# Designing a minibinder against mannose-6-phosphate isomerase

The target was mannose-6-phosphate isomerase from Thermoprotei.

Target sequence: MKFGNYADVPPQDVSALLPGTSGVTVQWLVSKADGSDKIALRRFVVKPHGVMPYHRHKYVEAVYIIKGTLKVTINGVTKVLKAGDFFYTGPYEPHSIENPSDEESVFICAISYEDDMSLQPVNA

Starting minibinder sequence: SDYYSGLELIAALQQILRRRRAGRATPEQAPRDREILRAVRRAARRNPAVRREALRVIREFSQ

Backbone model:
């Protein structure tokens, strides 16, 4: 069992492990390190004009936007989403996220654990 | 197989070291912590970016 606050979780720079990313941090709120073997819960912060480039993976994602605006592309379909909006990416569905605004954006992401947790960059 | 995300492994390594420095590591956590540390070493051998980030975190918590 775990209780916590995101403010106590050091953010990581996503560009350290996903090339082409800029202005994006992640906080792992609940993960396998806590004994959660089926799902992880993550908090992402995207600075103004921050980008997480087109990529895909076996694990699925369910995303809820807490704050700000995000331009999200999934399987070549682009939507501009705001706080209160949500999206889902299925297995290996390529997706990218960028913040088109001058303000910080924040989203919560739940992912499945699979037998392959690696990421694959996808060329445009 | 890659049962852990590289980002997750680095975050978990940081949490393990933070608990140890604070004197908050528990016997109940030890088996999972050892599994994670083994996974970090395996990932670092295969991925230079994971190795670089793991070393950065380790240096943060050493004297």
């Amino acid at each position: 069992m775990k209780f916590g606050n995101y403010a106590d979780v050091p953010p990581q720079d996503v560009s350290a492990l996903l090339p082409g990313t800029s202005g994006v941090t992640v906080q792992w709120l609940v993960s396998k390190a806590d004994g959660s073997d089926k799902i992880a819960l993550r908090r992402f912060v995207v600075k103004p004009h921050g980008v997480m480039p087109y990529h895909r993976h076996k694990y699925v994602e369910a995303v809820y936007i807490i704050k700000g605006t995000l331009k999200v592309t999934i399987n070549g379909v682009t939507k501009v989403l705001k706080a209160g909006d949500f999206f889902y990416t299925g297995p290996y569905e390529p997706h990218s996220i960028e913040n088109p605004s001058d303000e910080e954006s924040v989203f919560i992401c739940a992912i499945s654990y699979e037998d392959d947790m690696s990421l694959q960059p996808v060329n445009a | 197989s890659d049962y852990y995300s590289g980002l997750e492994l680095i975050a978990a390594l940081q949490q393990i070291l933070r608990r140890r420095r604070a004197g908050r590591a528990t016997p109940e956590q030890a088996p999972r912590d050892r599994e994670i540390l083994r996974a970090v070493r395996r990932a670092a051998r295969r991925n230079p970016a994971v190795r670089r980030e793991a070393l950065r975190v380790i240096r943060e918590f050493s004297q």

All structures and binding outcomes described here were predicted by computation, and none was measured.

## The first two helices and the N-terminal loop

With R32T applied to the binder, predicted binding was weaker than for the starting design. R32, in helix 2, had formed a salt bridge with target D37, hydrogen-bonded to the backbone of target K32 and rested against target A33. Threonine kept only the A33 contact, presumably because it has neither arginine's reach nor its charge. R32 stayed.

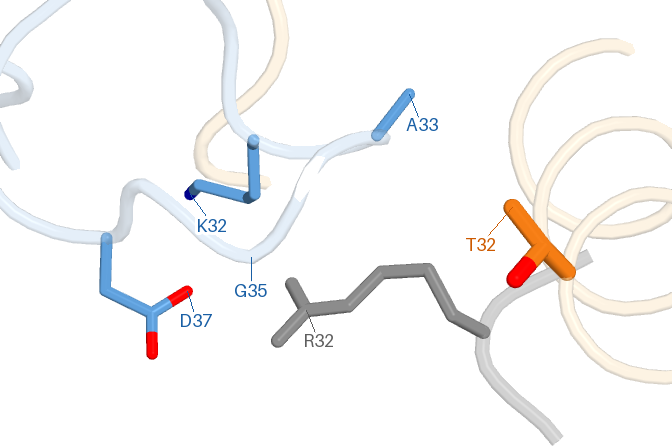
R32T near target K32, A33 and D37, with the old side chain in gray, the new one in orange and target residues in blue. Only one of the repeated predictions is pictured each time, with dashes for its possible hydrogen bonds; the discussion ignores those that don't recur across predictions.

One would expect the Y3G+Q14R+R18D mutant to bind more tightly than the starting design. In the binder's N-terminal loop, G3 gave up the tyrosine's packing against target D115 but kept its backbone hydrogen bond to target K32. In helix 1, Q14 had lain against target P10 and R18 had grazed target D8 and P10; neither replacement made a steady contact.

Binder D2 also lost a backbone hydrogen bond to target M117 and no longer sat close to the like-charged target D116. Relief of that repulsion may have helped, but no single mutation could be credited. All three were carried forward.

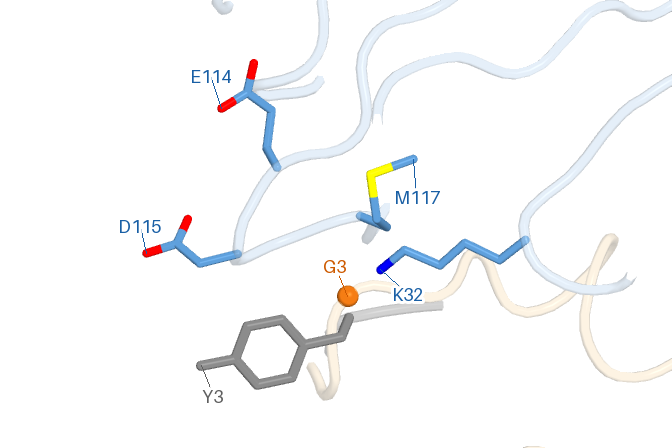
Y3G beside target K32, E114, D115 and M117.

The Y4A+L7A+I10Y mutant's affinity was estimated to be far lower than that of the best design so far. It could not be placed on the target with confidence and was dropped. Binder Y4 had leaned on target K32, L7 had nestled among target Q12, V14, L17 and W28, and I10 had skimmed target Q12 and L17. The alanines probably left nonpolar surface uncovered, while tyrosine may have crowded the edge of the patch.

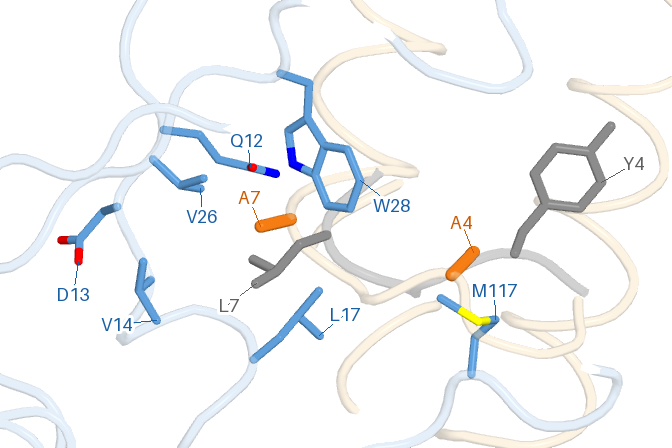
L7A and Y4A laid onto the earlier design's pose, with target Q12, V14, L17 and W28.

For E28A, the prediction was essentially no change in binding. Neither glutamate nor alanine at this helix 2 position made a lasting contact with the target, and E28 was retained.

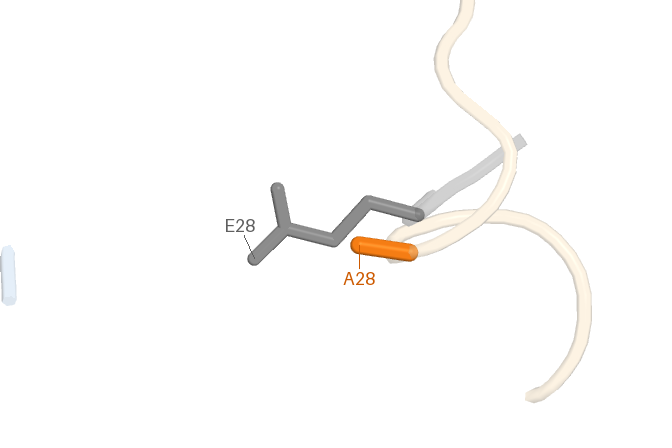
E28A, with no target residue near enough to be drawn.

When I10N was assessed, it was modelled to bind far less strongly than the best design so far. Isoleucine had only brushed target Q12 and L17, and asparagine brushed Q12 alone. So small a change hardly explains the loss, although a polar side chain here might have disturbed the neighbouring hydrophobic packing or helix 1 itself. I10 stayed.

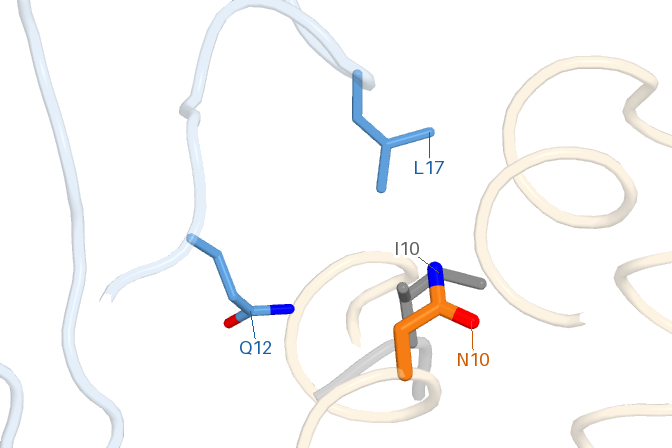
I10N next to target Q12 and L17.

D2S+Y4E+E8K was predicted to bind far more loosely than the best design so far. It had no reliable bound pose and was discarded. Binder E8 had packed against target W28, S31 and Y113, with hydrogen bonds to Y113 and the backbone of target K32. Lysine reversed its charge and could not accept hydrogen bonds as glutamate does. Still, the other mutations may have shared the blame, since binder Y4 and, faintly, D2 had both touched target K32.

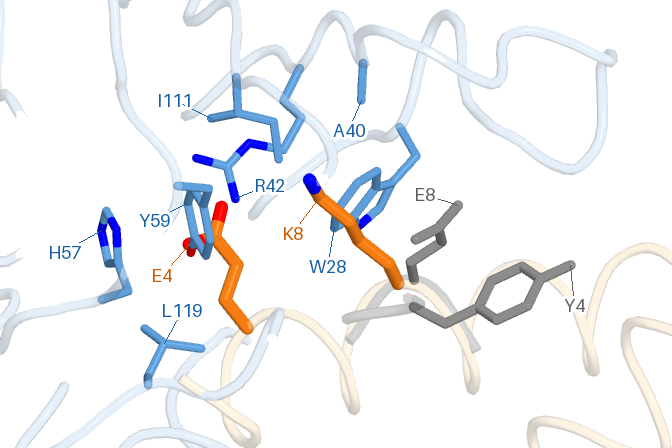
E8K and Y4E superimposed on the earlier design's pose, with target residues including W28, R42 and Y59.

## Helix 3 and the patch around target L17 and W28

With E53Q applied, binding was predicted to be roughly maintained. Both side chains lay against target A16 from helix 3, which suggested that this contact did not need a negative charge. The design kept E53.

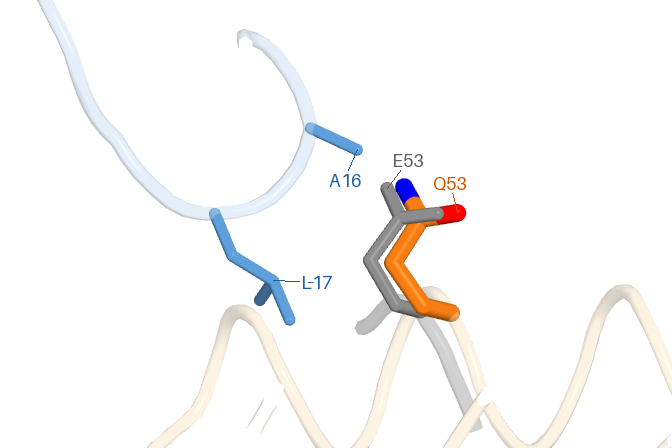
E53Q beside target A16 and L17.

One would expect G3Y+L7F+R14Q to bind more weakly than the best design so far. Binder F7 kept the backbone hydrogen bond to target Q12 and the packing with V14, L17 and W28, but exchanged packing against Q12 for target L119. The two reversions restored contacts with target D115 and P10, and binder D2 again bonded to target M117 and approached target D116. Either the renewed repulsion or the bulkier ring could have been responsible, and none of the mutations was kept.

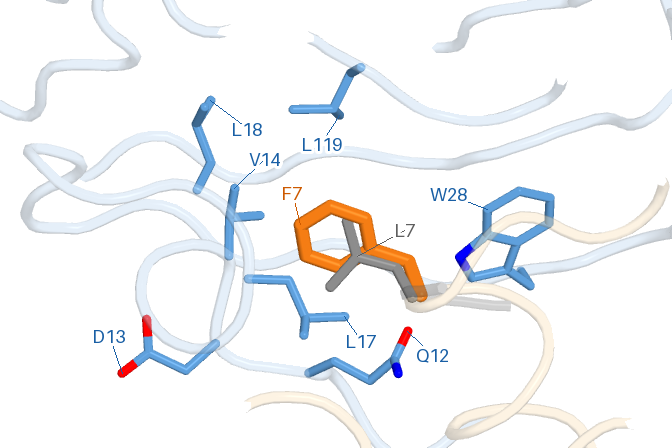
L7F among target Q12, V14, L17, W28 and L119.

The S5M+E8I+R32G mutant's affinity was estimated to be much lower than that of the best design so far. Its position on the target was uncertain, and it was set aside. Methionine replaced the small S5 against target W28, while the other mutations removed side chains that had bonded to target Y113, D37 and the K32 backbone. Losing both polar anchors together was a plausible cause.

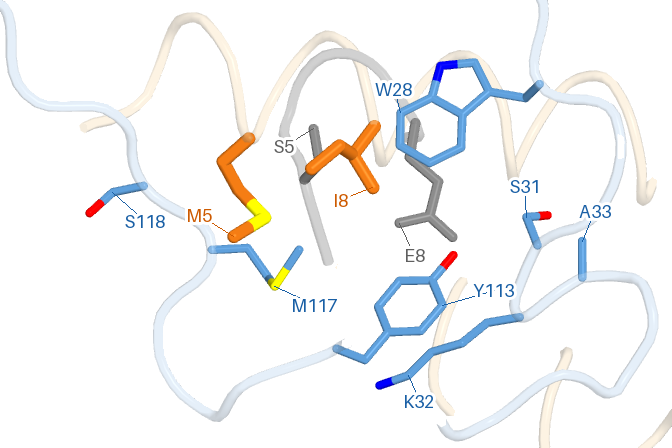
E8I and S5M with target W28, S31, K32 and Y113.

For L7K+I10L+E53H, the prediction was sharply reduced binding. No dependable pose emerged, and the mutant was dropped. A charged lysine in the place of L7, among target V14, L17 and W28, was the most obvious suspect. The effects of reshaping binder I10 near target L17 and of replacing binder E53 at target A16 could not be separated from it.

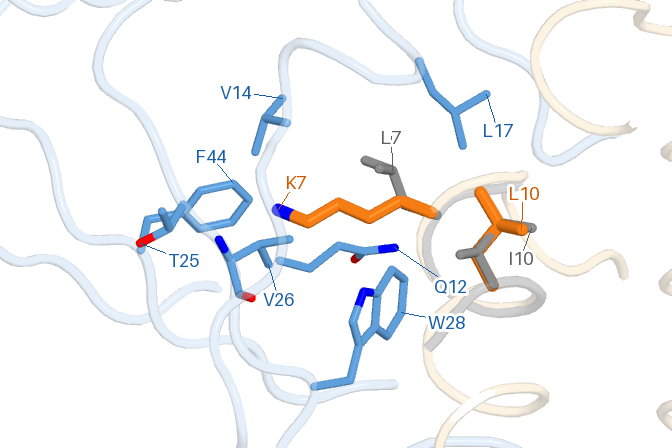
L7K and I10L laid onto the earlier design's pose, with target Q12, V14, L17 and W28.

On assessment, S5A+A25S was modelled to bind far less strongly than the best design so far. It could not be positioned reliably and was not kept. Binder A25 had made no steady target contact, whereas S5 had touched target W28. Serine just before a helix often caps it with its hydroxyl, so S5A may have loosened the start of helix 1, although an effect of A25S on the fold remained possible.

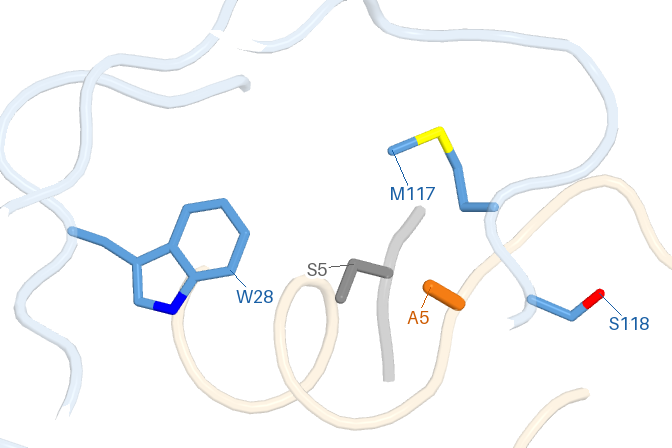
S5A near target W28, M117 and S118.

S5A+G6S+D18R was computed to be a much looser binder than the best design so far. It too lacked a trustworthy pose and was discarded. Binder G6 had scarcely reached target L17, and D18 had no regular partner on the target. The recurrence of S5A strengthened the suspicion that S5 mattered, though that mutation was never tested alone.

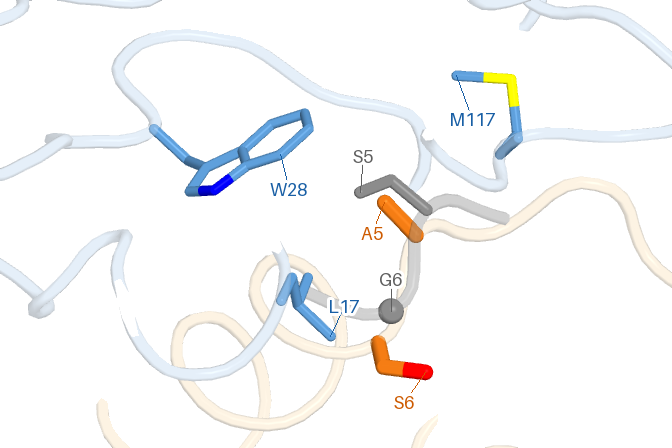
S5A and G6S with target L17, W28 and M117.

## Contacts along helices 1 and 2

With I36W applied, predicted binding was greatly reduced. Binder I36 had sat against target A33. Tryptophan touched both target K32 and A33, while binder R32 lost its own contact with A33. The large ring probably crowded the spot where helix 2 met the target, and I36 stayed.

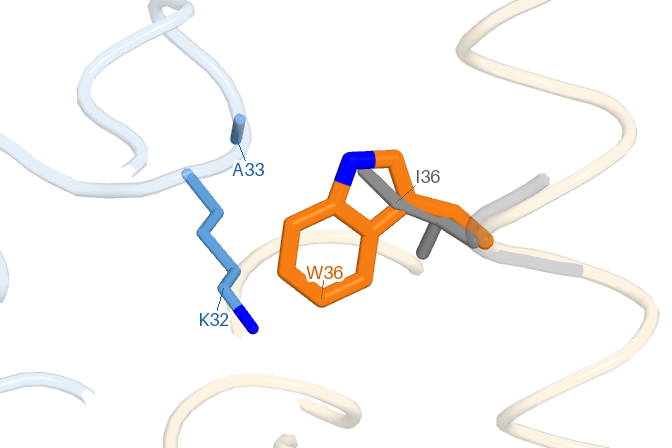
I36W beside target K32 and A33.

One would expect G6D to bind more tightly than the best design so far. Like glycine, aspartate only grazed target L17. Elsewhere, binder E53 gained packing against L17, while binder S5, E8 and R32 lost packing against target W28, S31 and A33, respectively. These contacts did not readily explain the gain; perhaps replacing a flexible glycine steadied the first turn of helix 1. G6D was carried forward.

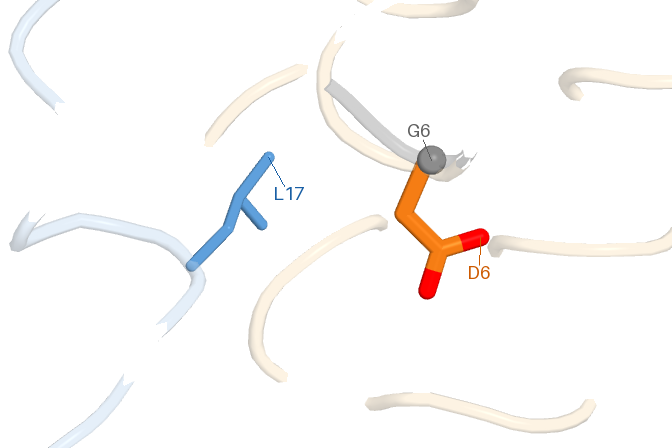
G6D next to target L17.

The G3R+A11T mutant's affinity was estimated to be lower than that of the best design so far. Binder R3 kept the backbone hydrogen bond to target K32, and T11 stayed against target W28 while adding a hydrogen bond to target Q12. Binder S1 and D2 gained contacts with target D116 and M117, but R14 lost a contact it had by then formed with target P10. The cause was unclear, though a β-branched threonine may have suited the helix less well than alanine. Neither mutation was kept.

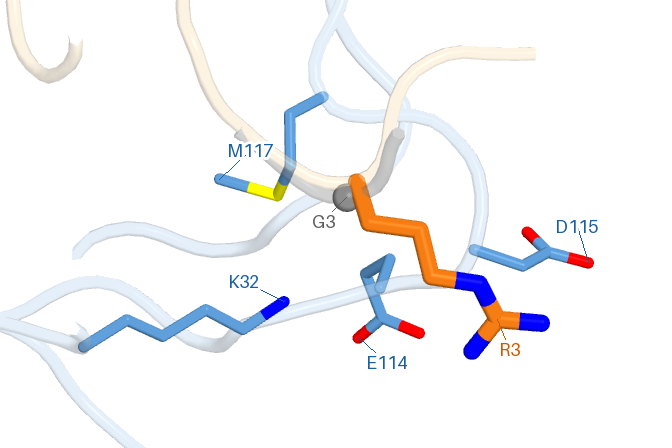
G3R near target K32, E114, D115 and M117.

For D6I+F61V, the prediction was enhanced binding. Binder I6 packed against target L17, which aspartate had only skimmed, and binder S5 regained its contact with target W28. Position 61 in helix 3 made no steady target contact before or after. Better hydrophobic coverage of L17 was the likeliest explanation, although F61V could have acted through the fold. Both were carried forward.

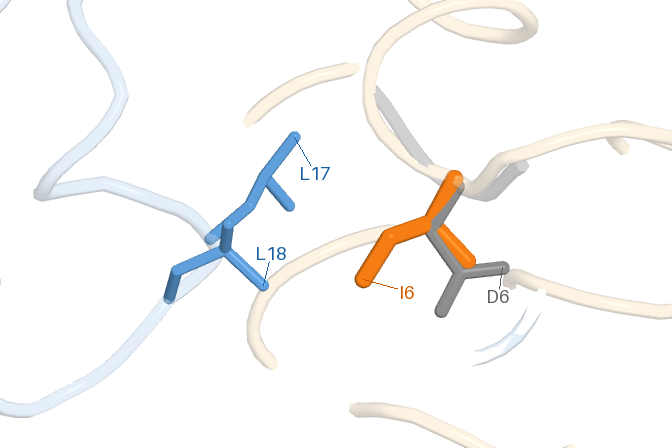
D6I beside target L17 and L18.

When Q15R was assessed, it was modelled to bind about as strongly as the best design so far. Glutamine had lightly touched target W28, A33 and D34. Arginine formed a salt bridge with D34 but also came close to the positive target K2, so attraction and repulsion may have cancelled. Q15 was retained.

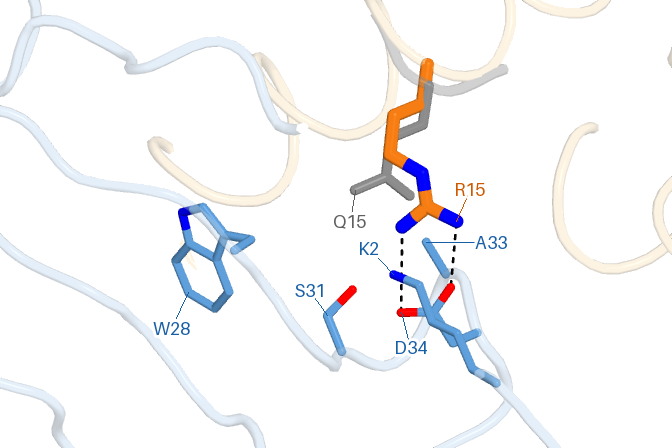
Q15R with target K2, W28, A33 and D34.

A11Q+I36M was predicted to bind more loosely than the best design so far. Binder Q11 still lay against target W28 and added a hydrogen bond to its backbone. M36 kept the contact with target A33, which binder R32 also regained. The added contacts did not account for the loss, but longer, more flexible side chains may have been costly to fit into these sites. The mutant was not kept.

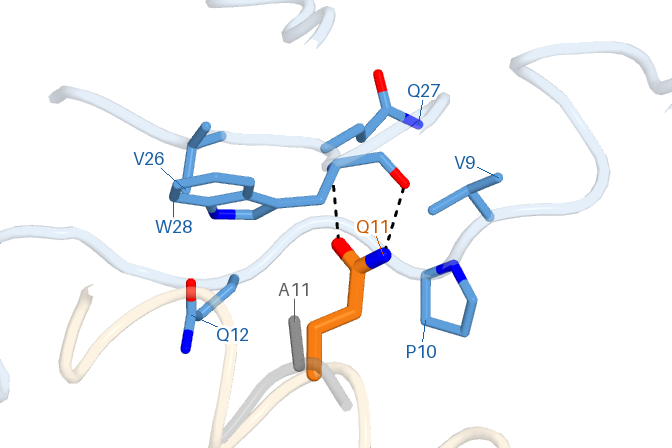
A11Q among target P10, Q12, V26 and W28.

## The interface as a whole

The best design overall carried Y3G+G6I+Q14R+R18D+F61V. It was predicted to bind far better than the starting design, and its interface was modelled with confidence.

Final sequence: SDGYSILELIAALRQILDRRRAGRATPEQAPRDREILRAVRRAARRNPAVRREALRVIREVSQ

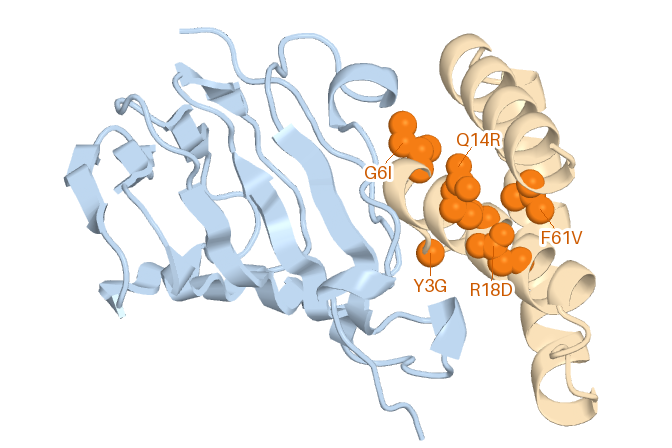
The whole final complex, with the target in pale blue, the binder in pale orange and side chains that differ from the start as orange spheres.

The predictions favored a nonpolar face on helix 1 against target V14, L17 and W28: aliphatic side chains at binder I6, L7 and I10, and a small one at A11. Binder V50 and E53 extended this packing over target L17 and A16, and glutamine served about as well at position 53. Beside the patch, they favored keeping an acidic E8, bonded to target Y113 and the K32 backbone, and a long, basic R32 reaching target D37. Binder Y4 against target K32, S5 against target W28 and a moderately sized I36 against target A33 supported these anchors, along with G3 in the loop and R14 at target P10. The evidence for binder positions 3, 4, 5, 7, 8, 11 and 14 came only from combined mutations and was less certain.

The predictions argued against a polar asparagine at binder position 10, a short threonine at 32 and a bulky tryptophan at 36, and against combinations that replaced S5, L7 or E8 or enlarged A11. An added hydrogen bond or salt bridge was no guarantee of better predicted binding, so the safer course was to preserve the existing polar anchors and cover the hydrophobic patch without crowding it.